A phenylalanine on a strand of the target, with a cysteine next in sequence, lay at the centre of the site covered by a 68-residue, three-helix minibinder. The target was a gammaproteobacterial protein containing the N-terminal domain of the thiol:disulfide interchange protein DsbD. All structures and outcomes here were computed predictions, untested by experiment.

Target sequence: MQRVISSFIVAICVFGAPPVESQGSFGSSFGAPDLLAPEQAFIVSQPRADVIEIAIADGTYLYDERTIVQNDTGDILETTRSASEMYDDPLLGPTAIHKKRLHMTVSSAPNLMVLTYQGCADIGFCYPPQQTELSFSR

Starting binder: QEQRRRFNEYIREIERIFREFVREAKAEGAESLDDEEDYDELYRLFQEEGFLLSRELFKELIRALFNQ

A model of the two together, with the target as the first chain:
Amino acid sequence: MQRVISSFIVAICVFGAPPVESQGSFGSSFGAPDLLAPEQAFIVSQPRADVIEIAIADGTYLYDERTIVQNDTGDILETTRSASEMYDDPLLGPTAIHKKRLHMTVSSAPNLMVLTYQGCADIGFCYPPQQTELSFSR
Amino acid sequence: QEQRRRFNEYIREIERIFREFVREAKAEGAESLDDEEDYDELYRLFQEEGFLLSRELFKELIRALFNQ
Repeated sequence: MQRVISSFIVAICVFGAPPVESQGSFGSSFGAPDLLAPEQAFIVSQPRADVIEIAIADGTYLYDERTIVQNDTGDILETTRSASEMYDDPLLGPTAIHKKRLHMTVSSAPNLMVLTYQGCADIGFCYPPQQTELSFSR
Repeated sequence: QEQRRRFNEYIREIERIFREFVREAKAEGAESLDDEEDYDELYRLFQEEGFLLSRELFKELIRALFNQ
């Protein structure tokens, strides 16, 4: 009982130096072939200087409160965005999410913006937070 | 590109940790976690380390590794 828990703690504590060789194809078992990479799951575009869109792949969703736009000095910019829906998230509990598409209009958009976002796959896996620089060129 | 590389590393680290845990548990004679309370305690520790999996997916992955 305690030994099993202690083994898990030890495994976490060696987290860091990447040593590995014996390669199981566990990544395939983890659904790596079925799990989209973050840039495929959440496709960011900037169709206008003040508009950011995120296409959200089927089987994924994006946290509304973890999607923010900042200027180059870190100030959070105000956005008007497409409607979210409430979802009883397996990790966060009730929270607002977006599916399919998030459309944002940024108030007083500067030339350089930094978008931060985070989403999950419906299977129960959440991607690490993503950050993307956006600059509009015509 | 950079996002994909970092993502792949993240997935590999999770896999390594789970495999090492199960390997050590098997070496001590375990065939599975026998008790929901053990799963709940391990899941809480897993969450405190910042890994982002649901409780149900966590259980499925651990069970799968024990059956290898």

That phenylalanine, target F125, was surrounded by binder F7, Y10 and I11 from helix 1, L53 from a loop and L57 from helix 3. In the same loop, binder L52 and S54 made backbone hydrogen bonds with target C126 and G124, respectively. Binder R4 formed a salt bridge with target E39, and all three helices touched the target's long N-terminal stretch. Each round altered the parent sequence, meaning the best design up to that point, and was compared with it.

Round 1 made the substitution L65→V, which was predicted to stabilize binding. In helix 3, the leucine had rested against target F26, whereas the shorter valine found no lasting partner. The binder shifted, bringing its Q3, E15 and L57 against target P38, F30 and I123, respectively. The gain may therefore have come from how the whole binder settled. V65 was carried forward.

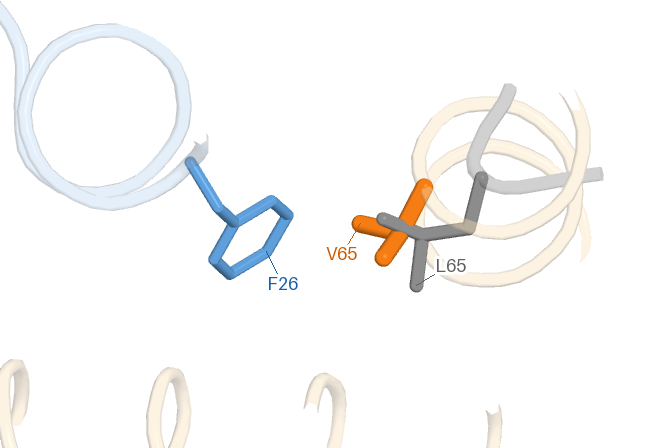
L65→V beside target F26, with the old side chain in gray, the new one in orange and the target in blue. Dashes in these pictures mark polar contacts in a single prediction; the text follows the consensus of the predictions, so the two can differ.

Under L52→V and V65→Y in round 2, predicted affinity went down. Binder L52 had lain against target L91 and C126, while V65 had no regular contact. The variant could not be placed reliably on the target. A short, β-branched valine may have suited the loop poorly, or tyrosine may have crowded helix 3. Neither substitution was kept.

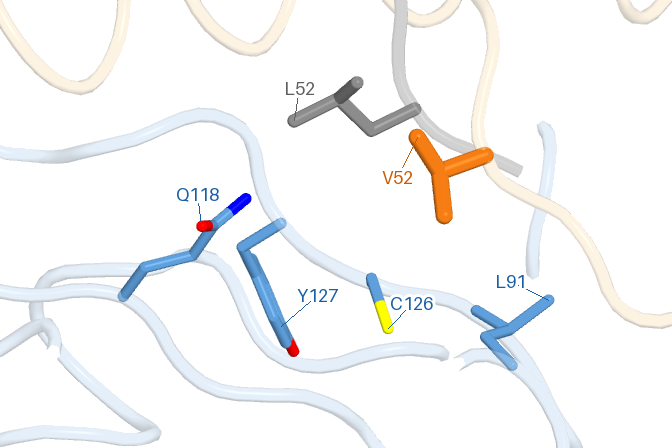
L52→V near target L91, Q118, C126 and Y127.

Carrying E15→K, E37→G and L42→G in round 3, the binder was predicted to bind worse than the parent sequence. In a shifted pose, the helix 1 lysine retained the glutamate's contact with target F30, added F26 and S29, and hydrogen-bonded to the backbone of S25. Binder position 42 lost target I5, and position 37 stayed out of contact. Glycine tends to weaken helices, so two in helix 2 may have outweighed any benefit from the lysine. The parent sequence stood.

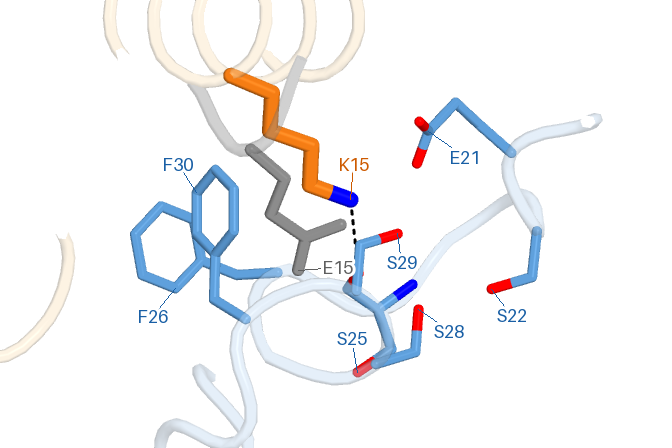
E15→K with target residues including S25, F26, S29 and F30.

In round 4, the modelled interaction of the N8→E and L61→M variant kept about the strength seen with the parent sequence. Binder position 8 newly touched target F26, and the methionine extended the leucine's contact with target F30 to A32 and P33. As the pose moved, binder L57 gained target P33 and binder Q3 lost target P38. The added contacts brought no clear advantage, and the pair was left behind.

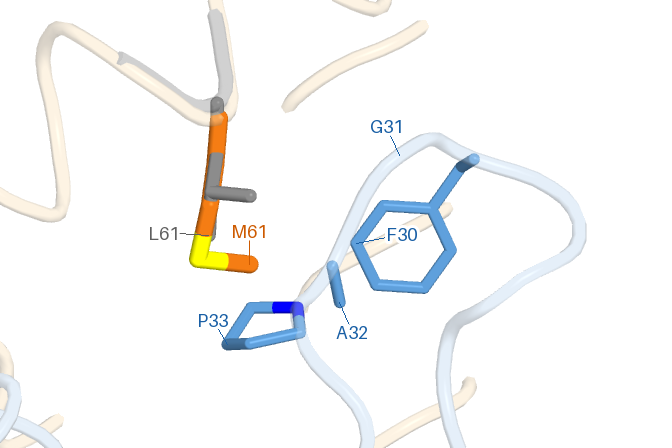
L61→M near target F30, A32 and P33, with the old binder overlaid on the new pose.

With F7→M and R23→F in round 5, the computed complex appeared far less stable. The ring of binder F7 had nestled among target L35, A37, P38, F125 and Y127, while binder R23 had no consistent partner. No dependable pose emerged. Loss of the ring seemed the likelier cause, although this pair alone could not establish that, and both substitutions were dropped.

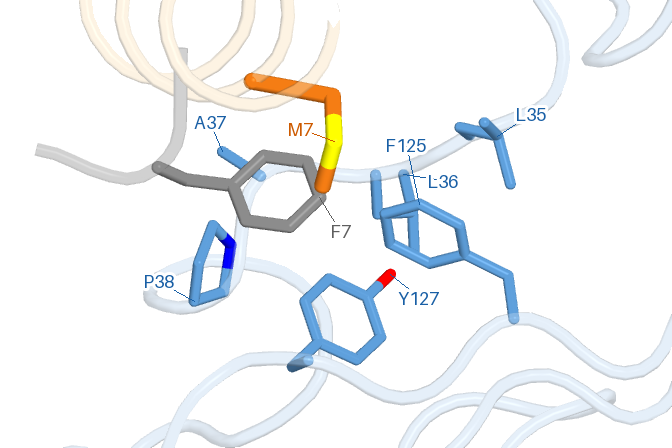
F7→M among target L35, L36, A37, P38, F125 and Y127.

Round 6 combined Q3→N, L45→E and L52→M, and the prediction was strongly stabilizing for binding. Binder position 3 stayed against target Q130 but traded hydrogen bonds to Y117 and Q130 for one to the backbone of Q131, and left P38 and E39. Binder position 45 let go of target I9, while M52 preserved the leucine's contacts with target L91 and C126, backbone bond included. The pose shifted, and binder F7 lost target A37. These contacts did not explain so large a gain, and no single substitution could be credited. All three entered the parent sequence.

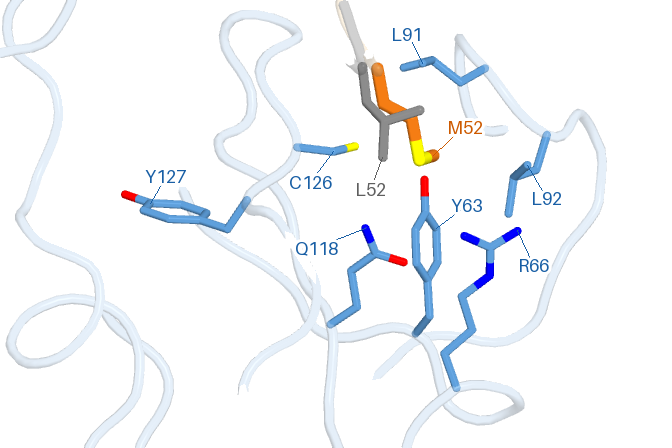
L52→M with target residues including L91, L92 and C126.

Under N3→H and L53→H in round 7, expected affinity fell sharply. Binder N3 had bonded to the backbone of target Q131, and binder L53 had leaned on target F125. The variant's placement was uncertain. A polar imidazole might have been a poor replacement for leucine beside that phenyl ring, though histidine could also have disturbed the bond at position 3. Neither was retained.

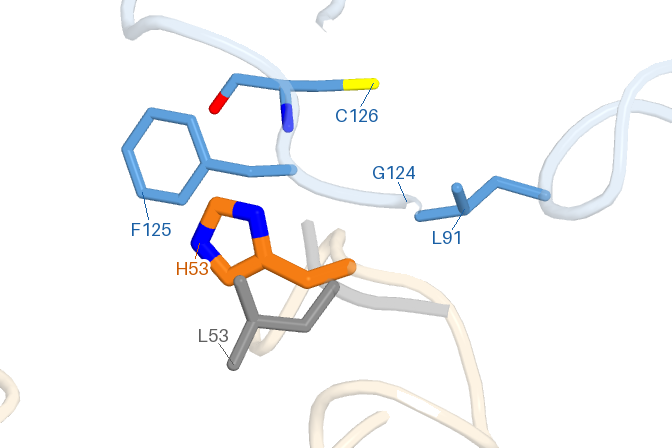
L53→H near target L91, G124, F125 and C126, with the variant overlaid on the earlier pose.

Carrying L57→R and Q68→L in round 8, the binder was predicted to bind far worse. The arginine in helix 3 still touched target I123 and G124, but gave up F125 and reached F30, bonding to its backbone. Binder Y10 gained a hydrogen bond to the backbone of target C126 in the altered pose, and binder position 68 remained unengaged. The new bonds may not have repaid the cost of putting a charge in a nonpolar patch. The variant was set aside.

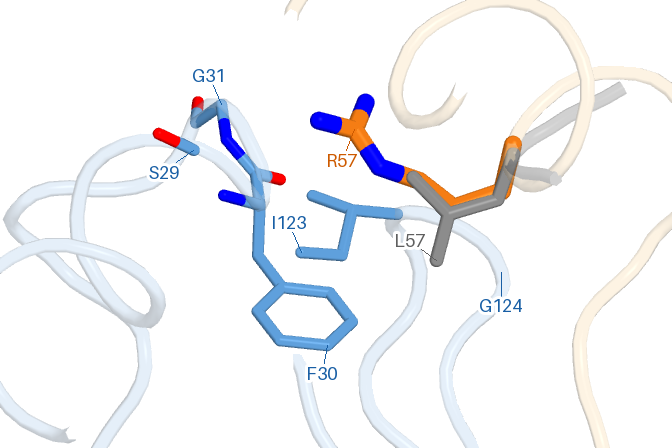
L57→R near target F30, I123 and G124, with the old binder overlaid on the new pose.

In round 9, the modelled interaction of the R4→E, Y10→H and L61→S variant lost a great deal of strength. At binder position 4, the salt bridge to target E39 gave way to two negative charges close together. Binder H10 still met target F125 and P128, and position 61 moved from target F26 to F30 as the pose changed. Repulsion was a plausible cause, but the smaller, more polar side chains at 10 and 61 could have contributed. None was kept.

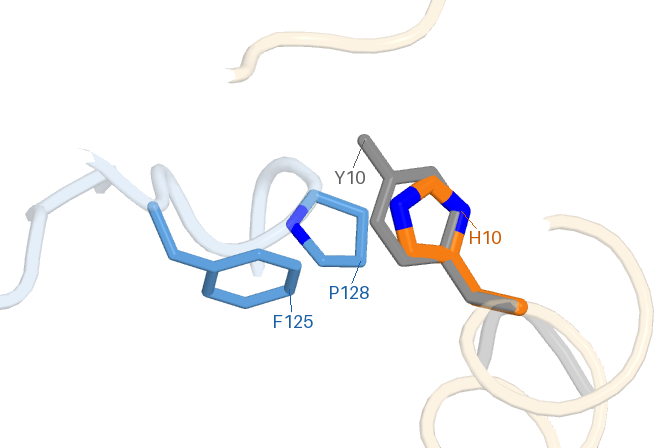
Y10→H beside target F125 and P128, with the old binder overlaid on the new pose.

With F7→M alone in round 10, the computed complex appeared far less stable. The binder shifted, and methionine reached target P38, F125 and Y127 but missed L35. This time the loss belonged to position 7 alone. Methionine is also hydrophobic, which suggested that the pocket favored the breadth and rigidity of a flat ring beside its proline and aromatic residues. F7 stayed.

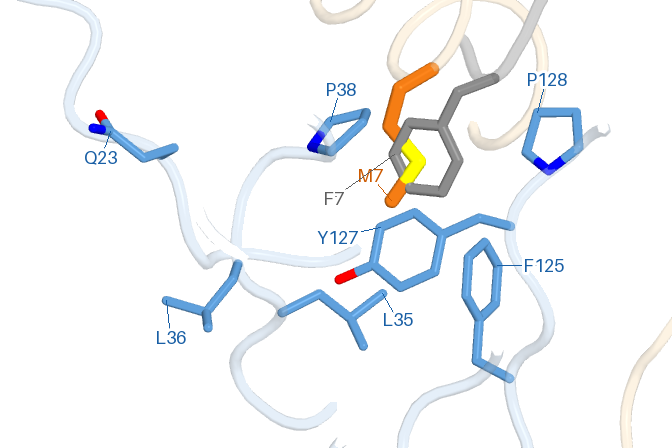
F7→M with target residues including L35, P38, F125 and Y127.

Round 11 introduced F7→E, predicted to be strongly destabilizing for binding. Phenylalanine had bridged target L35 and P38 on one side and F125 and Y127 on the other, whereas the variant had no trustworthy pose. A carboxylate would probably have had to shed water there with little compensation. The parent sequence was unchanged.

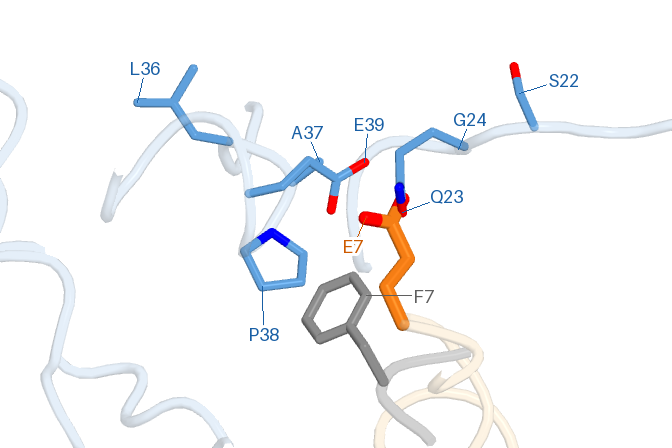
F7→E near target L36, A37, P38 and E39, with the variant overlaid on the earlier pose.

Under F7→I and Q68→K in round 12, predicted affinity dropped steeply. Binder Q68, at the chain's end, had held no lasting contact, so suspicion fell mainly on position 7. Branched isoleucine may have been unable to cover target P38, F125 and Y127 as the ring had, although the pose was too uncertain to show this. Both substitutions were discarded.

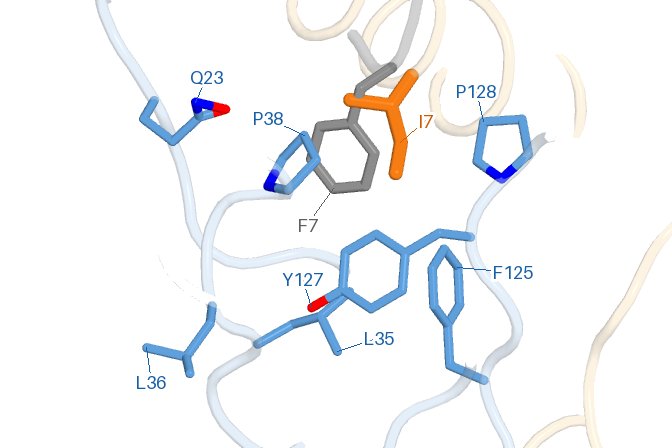
F7→I near target L35, P38, F125 and Y127, with the variant overlaid on the earlier pose.

Carrying M52→Y and E60→R in round 13, the binder was expected to bind far worse. Tyrosine kept the contact with target L91 and the backbone bond to C126, but no longer nestled against that cysteine. Binder position 60 had no steady partner before or after. The stiff ring may have fitted less well than flexible methionine, or the charge reversal may have unsettled helix 3. The contacts hardly explained the size of the loss, and the pair was not adopted.

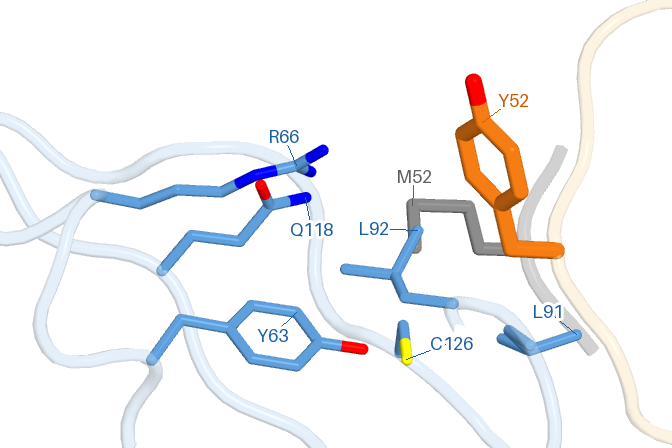
M52→Y among target Y63, R66, L91, L92, Q118 and C126.

In round 14, the modelled interaction of the F7→A variant was much weaker than that of the parent sequence. No reliable arrangement was found. Trimming the side chain to a methyl group presumably emptied the space between target P38, F125 and Y127. Since alanine suits helices, lost packing was a likelier explanation than damage to helix 1. F7 was again retained.

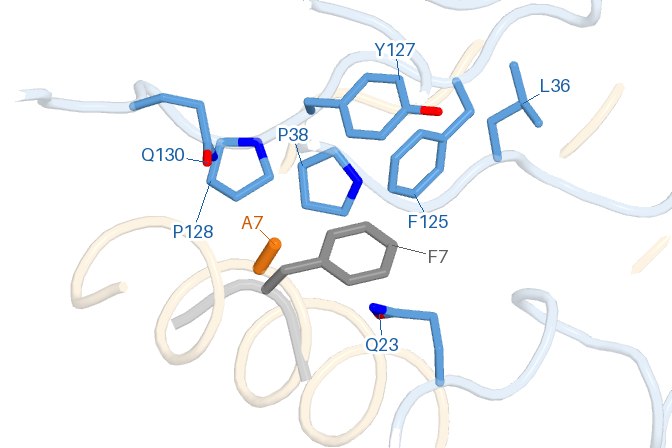
F7→A near target P38, F125 and Y127, with the variant overlaid on the earlier pose.

With F7→L, Y10→F and I14→F in round 15, the computed complex appeared far less stable. These positions shared a face of helix 1, where F7 had filled its pocket, Y10 had covered target F125 and P128, and I14 had touched target F26. The new contacts could not be assigned with confidence. Losing the ring at 7 fitted the earlier pattern, but the missing hydroxyl at 10 or extra bulk at 14 might also have mattered. None went forward.

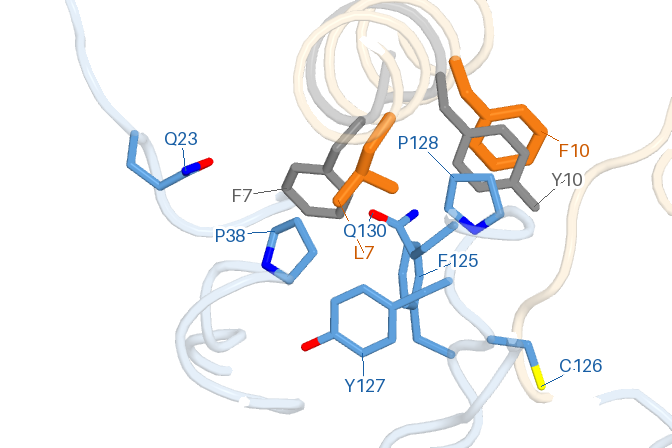
F7→L and Y10→F near target P38, F125, Y127 and P128, with the variant overlaid on the earlier pose.

Round 16 brought together N3→S, I14→F and S54→L, with a strongly destabilizing predicted effect on binding. Binder S54 had sat against target G124, their backbones hydrogen-bonded, and leucine may have been too large for that close approach. Serine at 3 might also have lost the bond to target Q131, and phenylalanine at 14 might have crowded target F26. Without a dependable pose the cause stayed open, and the parent sequence stood.

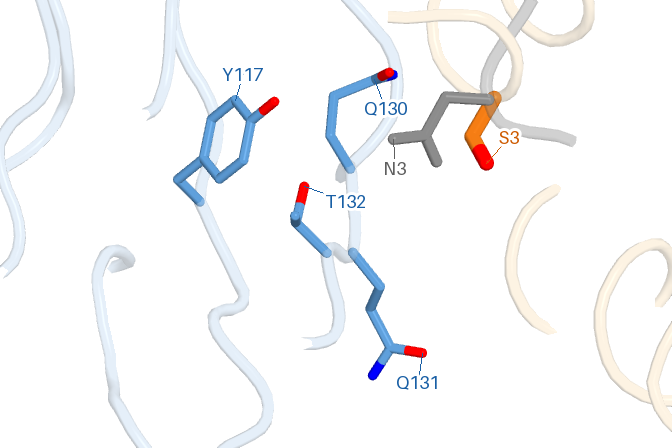
N3→S near target Y117, Q130, Q131 and T132, with the variant overlaid on the earlier pose.

Under Q47→R and L61→M in round 17, predicted affinity went up. Binder position 47 in helix 2, previously unengaged, now lay against target L91, perhaps using arginine's long aliphatic stem. Binder position 61 exchanged target F26 for F30 and A32, and in the shifted pose binder M52 also reached target L92. L61→M had been part of a neutral pair in round 4, hinting that R47 mattered, but the backgrounds differed and neither substitution was tested alone. Both joined the parent sequence.

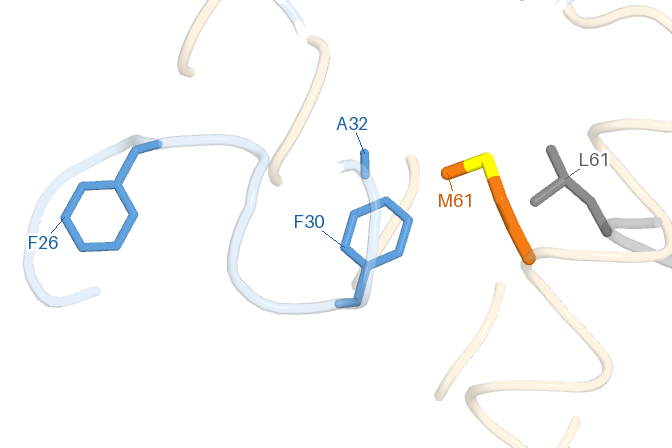
L61→M beside target F26, F30 and A32.

Carrying N8→E and I62→L in round 18, the binder was predicted to bind much like the parent sequence. As in round 4, the glutamate touched target F26 where asparagine had not, while binder position 62 stayed out of contact. A charged side chain brushing a phenyl ring probably offered little, and the pair was not kept.

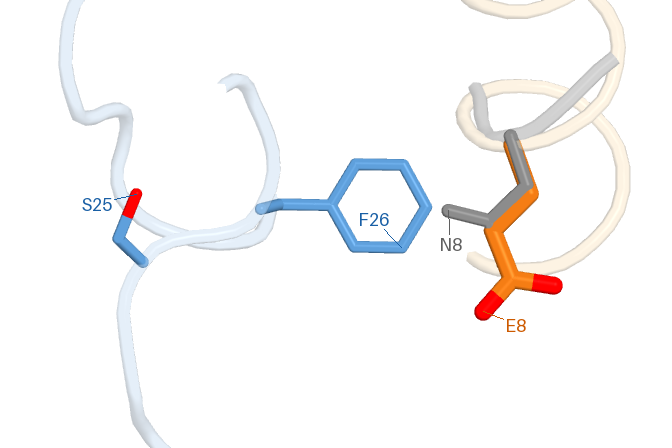
N8→E beside target S25 and F26.

The best design overall came from round 17 and carried Q3→N, L45→E, Q47→R, L52→M, L61→M and L65→V. It was predicted to bind far better than the starting binder, with a confidently modelled interface.

Final binder: QENRRRFNEYIREIERIFREFVREAKAEGAESLDDEEDYDELYREFREEGFMLSRELFKEMIRAVFNQ

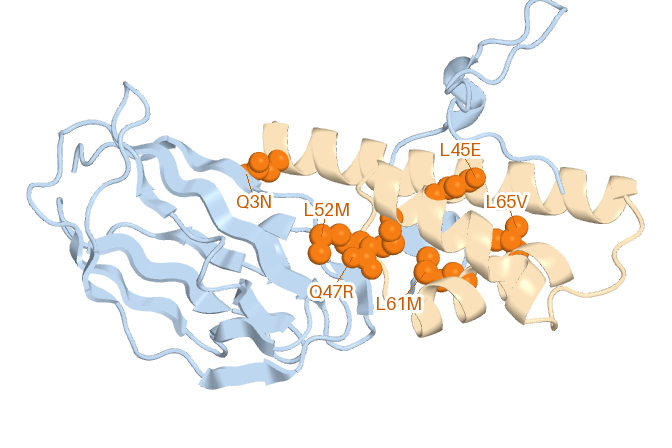
The whole final complex, with the target in pale blue, the binder in pale orange and side chains that differ from the start as orange spheres.

Taken together, the predictions favored a nonpolar enclosure around target F125. The clearest preference was phenylalanine at binder position 7, against target P38, F125 and Y127, where methionine, glutamate and alanine each did far worse on their own. Binder Y10, I11, L53 and L57 completed the enclosure. Beside it, the favored loop paired its backbone with target C126 and G124, using a flexible hydrophobic methionine at 52 and a small serine at 54.

Around this core, the predictions favored a positive charge at binder position 4 facing target E39, asparagine at 3 by target Q130 and Q131, arginine at 47 on target L91, and methionine at 61 and a compact valine at 65 near target F30. They disfavored variants with polar or charged residues at binder 53 or 57, an acid at 4, valine or tyrosine at 52, added bulk at 14 or 54, or glycines in helix 2. Apart from those at positions 7 and 65, these preferences were inferred from contacts and combined substitutions and were less certain.